# Nanobody variants against a NifU C-terminal domain

The binder covers a largely helical surface of the NIF system FeS cluster assembly NifU C-terminal domain-containing protein. Hydrophobic side chains line this patch, with charged residues, a short stretch of strand and a cysteine-bearing loop alongside.

Target sequence: MPELKDKITDRLNELRTFLQSDGGDLEIIAIEGKVVRLKLRGACGGCPHAAMTIKNGLERVLREEIDPEIVIERVI

Starting nanobody (VHH): QVQLQESGGGLVQPGGSLRLSCAASGFRGLMSPSYWVRQAPEKGLEWVSTIIAGLGVTYYKDSVKGRFTVSRDNAKNTLYLQMNSLKPEDAAQYYCATERFYSEDGGYYRGQGTQVTVSS

Co-folded model of the target and the binder:
Amino acid sequence: MPELKDKITDRLNELRTFLQSDGGDLEIIAIEGKVVRLKLRGACGGCPHAAMTIKNGLERVLREEIDPEIVIERVI
Amino acid sequence: QVQLQESGGGLVQPGGSLRLSCAASGFRGLMSPSYWVRQAPEKGLEWVSTIIAGLGVTYYKDSVKGRFTVSRDNAKNTLYLQMNSLKPEDAAQYYCATERFYSEDGGYYRGQGTQVTVSS
């Protein structure tokens, strides 16, 4: 849905500012329906455990604020 | 780098409350996951709670849900654990930990811990 994709994109872009202030970033690779493919970059992607924790946190934010069926798939 | 100092432990009766603090010196980013963990005598480290302050997201071990609250005061760079309705099984050395974001070898910054004792 175009509205869903726009909401997801806008919210993730807002959250990028926190990642960037920490020396990291995220890149949206694709949004197909309710599946969001993204890559964590920089400091945020350097530790596999922290990267998974951040990905799960981002997913929870999107589910609680936008749509409970959203899934984030982290691209390596 | 980041240095962490826990405080606020002590002796409390069952059903009592304590608030633990974890002061950080140095950089601790809003997206860095931060943790409370604990260790009772003759037991391994046990995860208690996680916070990602930039996301406003918290997680709790099932046995402490509803009794413990993790929070962060970003201006003071301080992590808190409010512990209510304390039980004897909560007695432990409590540590705060945060992930080393930039480290290629991984790892955590962790303090010396603060002791929580619950006795009748």

All structures here are modeled, so every effect on binding is a prediction rather than a measurement. Numbering is sequential along each chain, and mutated positions always belong to the binder.

## 1. Positions 59 and 101

With Y to W at position 59 and F to L at position 101, predicted binding is stronger than for the starting design. In CDR2, the tryptophan lies against target N56 and G57, whereas the tyrosine meets target R60. In CDR3, the smaller leucine keeps target A43 and I54 but gives up D22 and C44. Binder Y108 also loses its hydrogen bond to target H49. A broad indole may suit the helix surface exposed at a glycine, although neither mutation is tested alone. This mutant becomes the current lead.

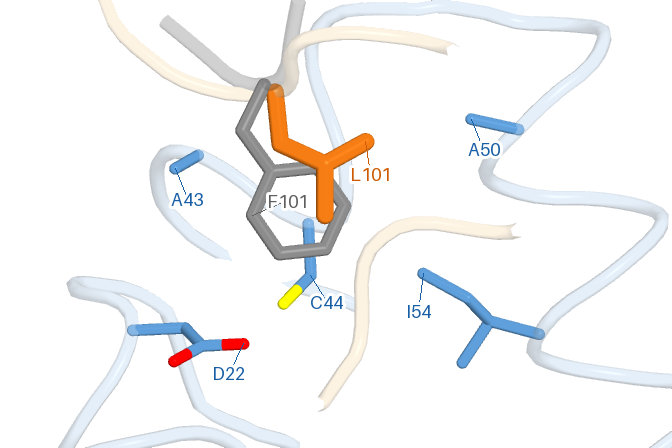
F to L at position 101 near target D22, A43, C44 and I54, with the old side chain gray, the new one orange and target residues blue. The close-ups each come from a single predicted structure, whose polar contacts are dashed; only those that persist from model to model count as bonds in the text.

## 2. Positions 55 and 102

L to Y at position 55 with Y to S at position 102 is predicted to impair binding severely. In the current lead, binder L55 nestles among target L15, G57 and L58, while binder Y102 meets target G23 and A43. The mutant cannot be placed reliably, so crowding by the new tyrosine and lost contact at the serine are only possible explanations.

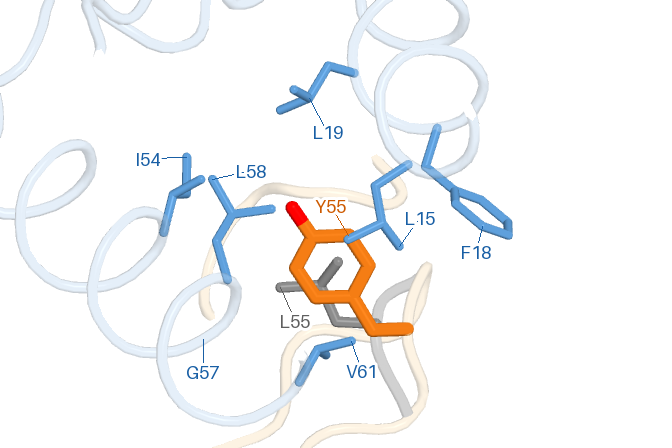
L to Y at position 55 among target L15, G57, L58 and V61.

## 3. Positions 30 and 55

The mutant carrying L to I at position 30 and L to K at position 55 is expected to be a much weaker binder. In the current lead, binder L30 touches target F18 and hydrogen-bonds through its backbone to target D22. No dependable complex emerges for the mutant, but burying a charged lysine among the target's leucines would plausibly be costly.

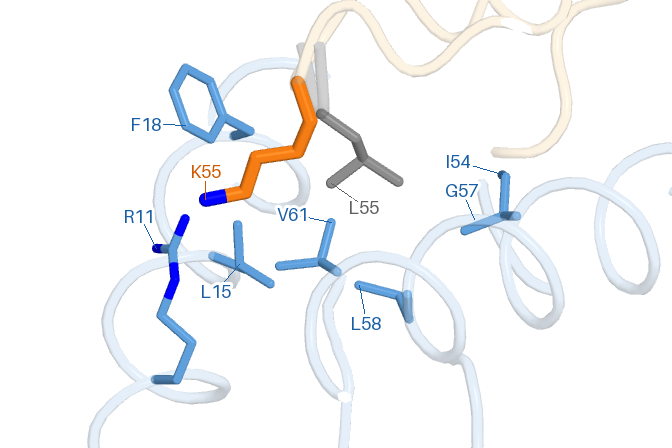
L to K at position 55, overlaid on the current lead's pose, near target L15, L58 and V61.

## 4. Positions 29 and 58

G to H at position 29 and T to E at position 58 leave predicted binding about the same. Histidine makes fuller contact with target D22 than glycine does. Position 58 keeps its hydrogen bond to target R60, as befits a bond made by the backbone. Elsewhere, binder P33 gains target I54 while binder Y35 loses target H49, so gains and losses may cancel. Neither mutation is kept.

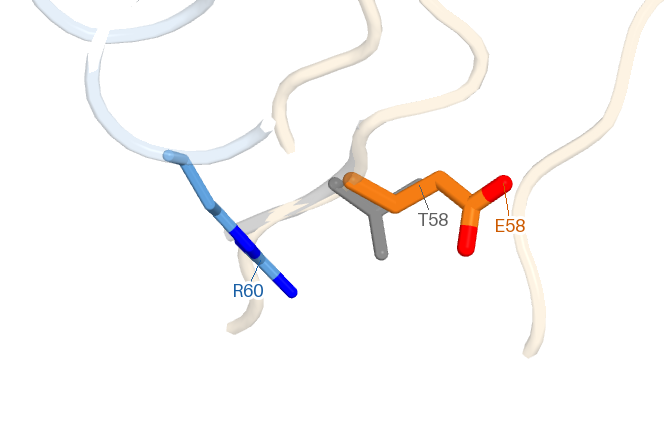
T to E at position 58 beside target R60.

## 5. Positions 55 and 102

After L to K at position 55 and Y to V at position 102, predicted binding is far weaker. The mutant's placement is too uncertain to show what replaces the leucine's helix contacts or the tyrosine's loop contacts. Lysine at 55 has now fared badly with different partners, which suggests that the patch around target L15 and L58 prefers a nonpolar side chain.

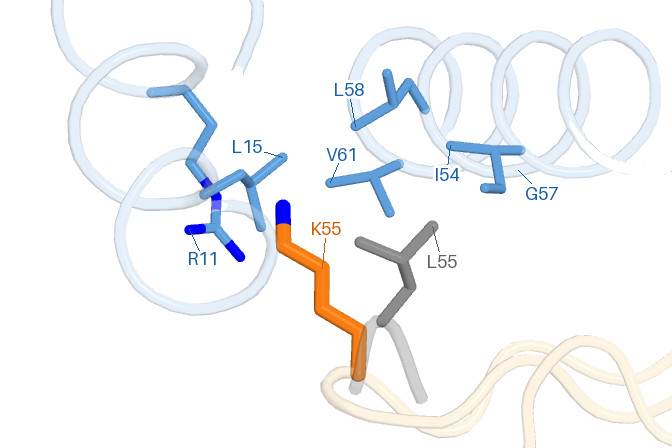
L to K at position 55, superimposed on the current lead's pose, with target R11, L15 and L58.

## 6. Positions 101 and 102

L to F at position 101 together with Y to F at position 102 is predicted to improve binding. Binder F101 keeps the leucine's contacts with target A43 and I54, adds L40, C47, A50 and A51, and forms a backbone-to-backbone hydrogen bond with target C44. Position 102 shifts from target G23 and A43 to L19, D22, G24 and I54. Removing the hydroxyl may let that ring settle into a less polar spot and help seat its neighbor. Both mutations enter the current lead.

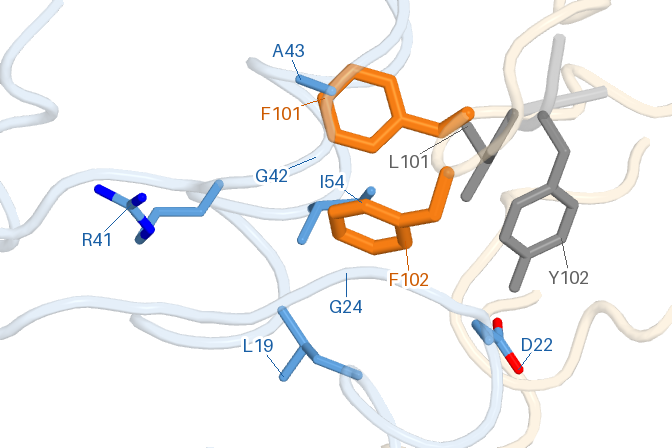
L to F at position 101 and Y to F at position 102, with target L19, D22, G24, A43 and I54.

## 7. Positions 54 and 57

Combining G to M at position 54 with V to R at position 57 makes predicted binding much weaker. In the current lead, binder G54 grazes target F18 and binder V57 rests against target R60. The mutant has no trustworthy bound model. Methionine may not fit in the glycine's place, and arginine may repel target R60.

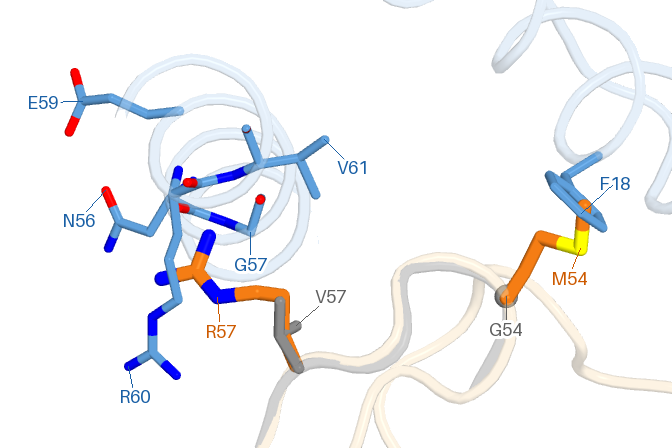
G to M at position 54 and V to R at position 57, overlaid on the current lead's pose, near target F18 and R60.

## 8. Positions 29 and 99

G to H at position 29 plus E to G at position 99 is expected to give a weaker binder. Here histidine, like glycine, only brushes target D22. Glycine at 99 gives up the glutamate's contact with target A50, while binder M31 loses packing against target D22 and binder F101 against target C47. Since mutant 4 tolerates the histidine, the missing glutamate is the likelier cause.

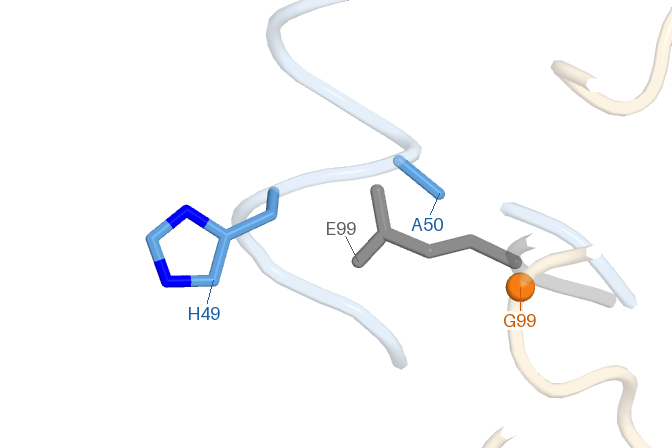
E to G at position 99 beside target H49 and A50.

## 9. Positions 30 and 102

L to N at position 30 and F to Q at position 102 are together predicted to impair binding. Asparagine retains the backbone hydrogen bond to target D22 but loses the leucine's contact with target F18. Glutamine leaves the phenylalanine's site around target L19 and I54 for A43. Binder F101 also loses target L40, A51 and the backbone bond to C44. These polar replacements probably cover the hydrophobic surface less well.

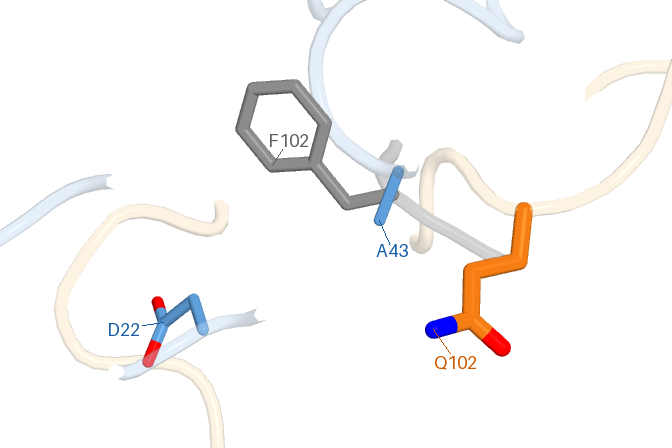
F to Q at position 102 near target D22 and A43, with the current lead overlaid on the mutant's pose.

## 10. Positions 29 and 59

With G to M at position 29 and W to E at position 59, predicted binding is far weaker. Position 29 remains only marginally in touch with target D22. Binder W59 spans target T53, N56, G57 and R60 in the current lead, whereas glutamate hardly reaches R60. An opposite charge near that arginine seems a poor substitute for a broad ring on the helix.

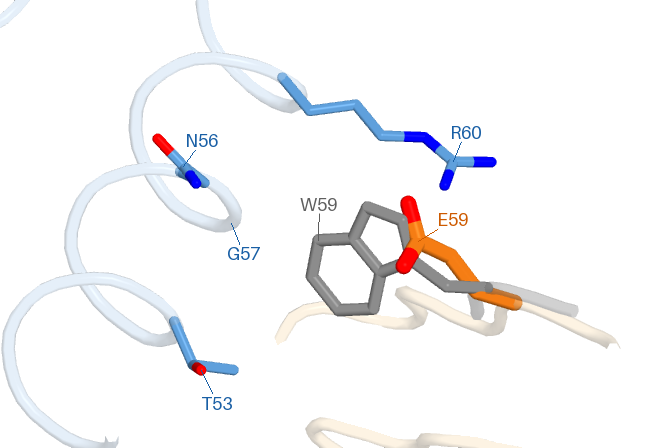
W to E at position 59 against target T53, N56, G57 and R60.

## 11. Positions 59 and 102

The mutant with W to D at position 59 and F to I at position 102 is expected to be a far weaker binder. The short aspartate sustains none of the tryptophan's contacts. Isoleucine meets target D22 and G23 and makes a backbone bond with G42, but abandons L19, G24 and I54. Binder F101 loses target L40, C47 and A51 as well. The loss of either ring could contribute.

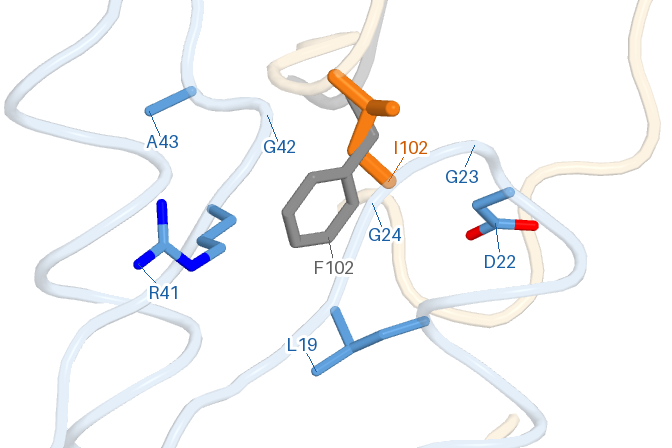
F to I at position 102 near target L19, D22, G23 and G42.

## 12. Positions 57 and 102

V to I at position 57 with F to Y at position 102 yields weaker predicted binding. Isoleucine keeps target R60 and adds V61, but tyrosine leaves the phenylalanine's site and finds no lasting contact. Binder F101 again loses target L40, A51 and the backbone bond to C44. This fits the idea that a hydroxyl at 102 unsettles both CDR3 rings.

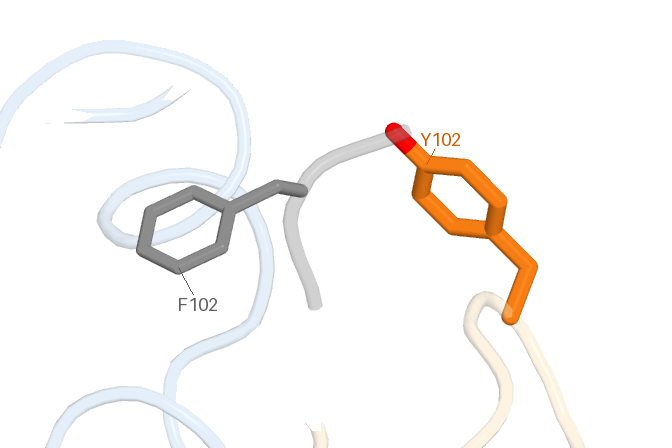
F to Y at position 102, with the current lead overlaid on the mutant's pose and no target residue near enough to draw.

## 13. Positions 28 and 100

R to I at position 28 and R to D at position 100 are jointly predicted to improve binding. Direct contacts explain little: isoleucine loses the arginine's faint touch on target D22, and position 100 only skims target C44 and C47 before and after. Binder F101, however, trades packing against target A43 and C47 for R41 and G42, and gains a backbone bond with A43. The benefit may therefore come from how CDR3 sits. Both mutations are carried into the current lead.

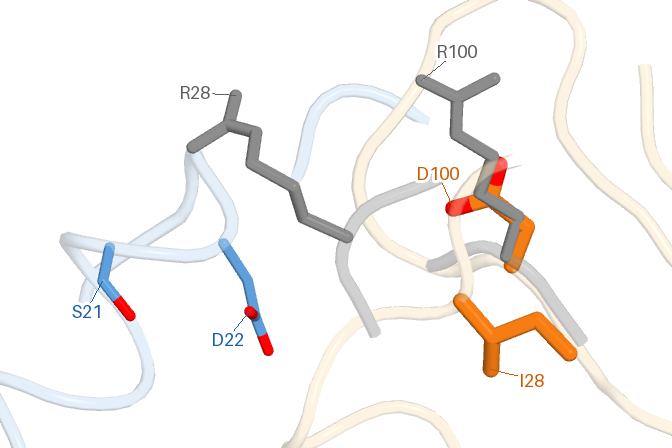
R to I at position 28 and R to D at position 100, with target S21 and D22.

## 14. Positions 31 and 99

Following M to W at position 31 and E to F at position 99, predicted binding is much weaker. Tryptophan keeps the methionine's contacts with target F18, L19 and D22 and adds L15, I54 and L58. Phenylalanine still touches target A50 but lacks the glutamate's hydrogen bond to that backbone and its contact with target H49. Binder F101 loses target L40, R41 and G42, so the added bulk may gain contact at the expense of CDR3's fit.

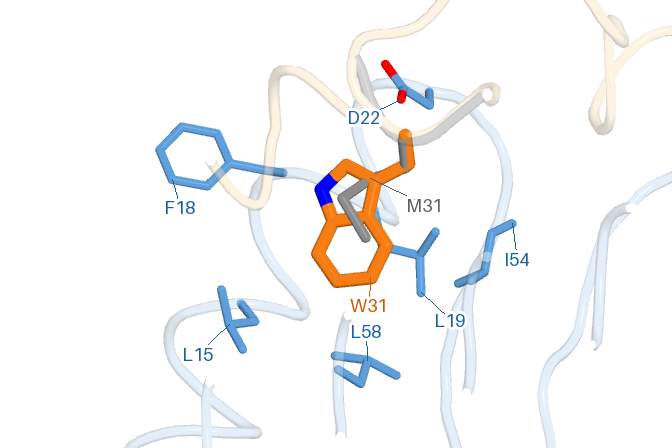
M to W at position 31 among target L15, F18, L19, I54 and L58.

## 15. Positions 54 and 57

G to M at position 54 paired with V to D at position 57 is predicted to impair binding greatly. Aspartate could in principle pair with target R60, the valine's neighbor, yet no reliable bound arrangement appears. With both charges at 57 faring badly, the shared methionine near target F18 or the loss of valine is a better explanation than repulsion alone.

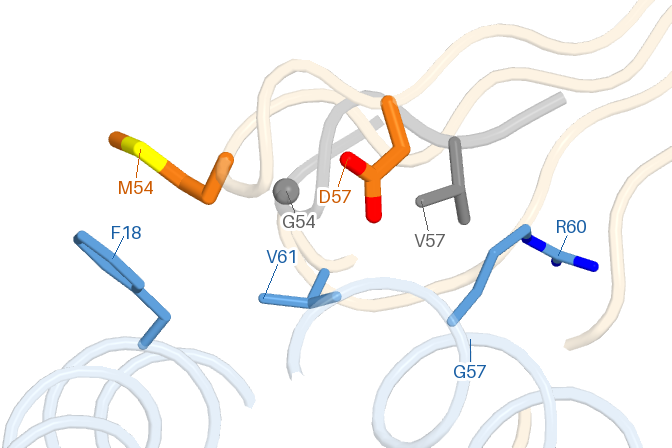
G to M at position 54 and V to D at position 57 near target F18, G57, R60 and V61.

## 16. Positions 29 and 58

With G to A at position 29 and T to I at position 58, predicted binding is essentially unchanged. Alanine makes more contact with target D22 than glycine, and isoleucine preserves the backbone hydrogen bond to target R60. As in mutant 4, these side chains seem to matter little. The current lead stays.

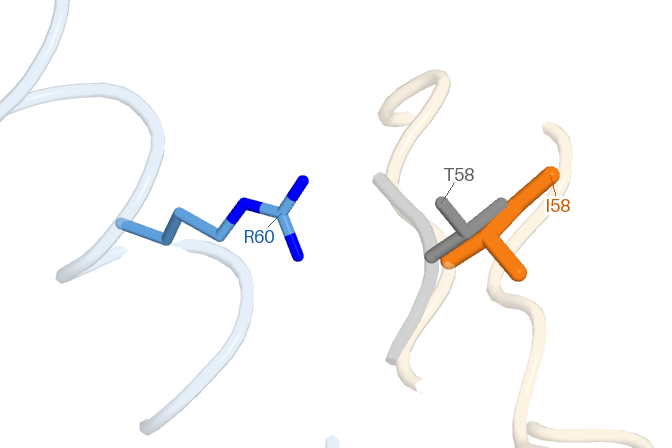
T to I at position 58 beside target R60.

## 17. Positions 33 and 57

P to T at position 33 with V to Y at position 57 is expected to produce a much weaker binder. In the current lead, binder P33 fits against target A50, T53 and I54, and binder V57 against target R60. The mutant's contacts cannot be modeled with confidence. Losing proline's rigidity or adding a large ring at 57 could each disturb the fit along this helix.

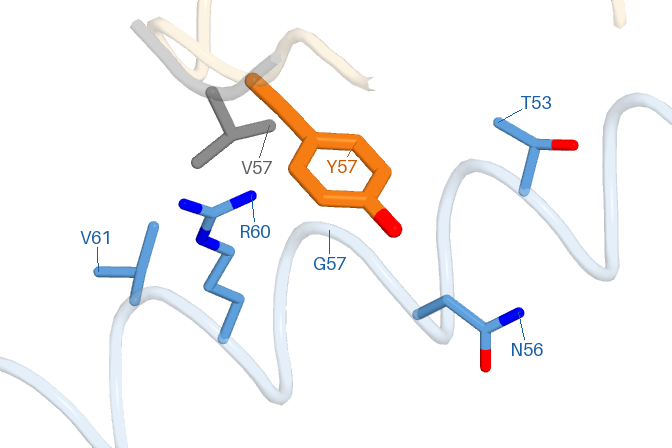
V to Y at position 57 near target N56, G57, R60 and V61.

## 18. Positions 33 and 101

For P to I at position 33 and F to Y at position 101, predicted binding is weaker. Isoleucine touches the same target residues as proline. Tyrosine keeps much of the phenylalanine's packing, but exchanges target R41 and G42 for C44 and C47 and loses the backbone bonds to A43 and C44. Binder D100 also comes close to the like-charged target D22. The hydroxyl may displace CDR3, though a cost from replacing proline cannot be excluded.

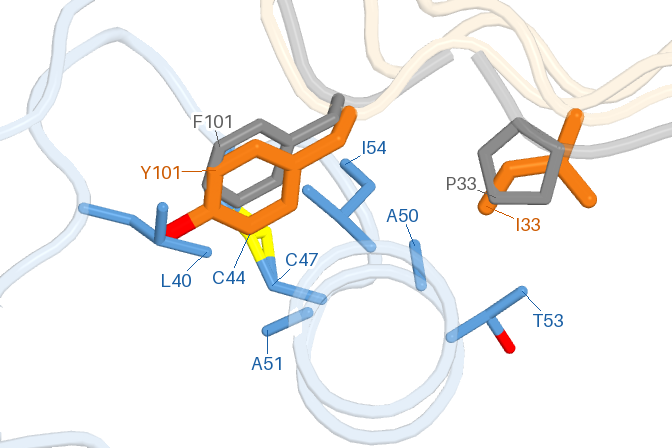
P to I at position 33 and F to Y at position 101, with target L40, C44, A50, T53 and I54.

## The best design

Mutant 13 is the best overall, with a confidently modeled interface and far stronger predicted binding than the start. It carries R to I at position 28, Y to W at position 59, R to D at position 100 and Y to F at position 102. Position 101 has returned to phenylalanine.

Final sequence: QVQLQESGGGLVQPGGSLRLSCAASGFIGLMSPSYWVRQAPEKGLEWVSTIIAGLGVTWYKDSVKGRFTVSRDNAKNTLYLQMNSLKPEDAAQYYCATEDFFSEDGGYYRGQGTQVTVSS

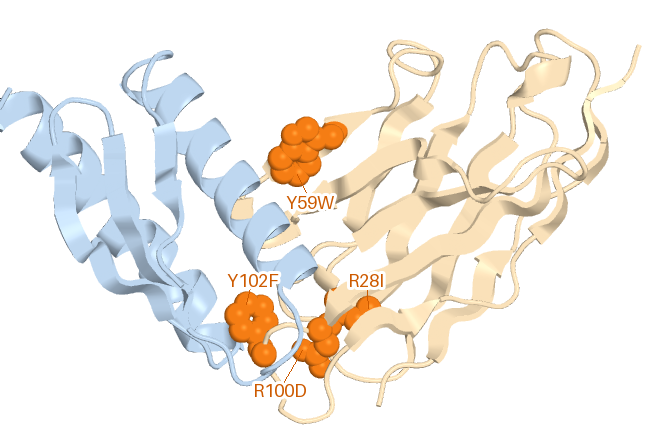
The whole final complex, with the target pale blue, the binder pale orange and side chains that differ from the start as orange spheres.

## What this target wants from a binder

Because the mutations come in pairs, preferences at single positions are inferences. In CDR3, the predictions favor phenylalanine at both 101 and 102. The first reaches target L40, A51 and I54 while bonding to the loop backbone at A43 and C44, and the second covers target L19, D22 and G24. They also favor binder E99, which hydrogen-bonds to the backbone of target A50, and the binder pair I28 and D100, which seems to act indirectly.

Along the helices, the predictions favor a broad tryptophan at binder position 59, an aliphatic leucine at 55 and a flexible methionine at 31, supported by binder L30 and the compact P33, G54 and V57. Backbone hydrogen bonds to target D22 and R60 complete the interface, and binder positions 29 and 58 appear tolerant.

The predictions argue against acidic residues at 59, lysine or tyrosine at 55, polar groups on the side chains at 101 and 102, and much extra bulk at 31, 54 or 57.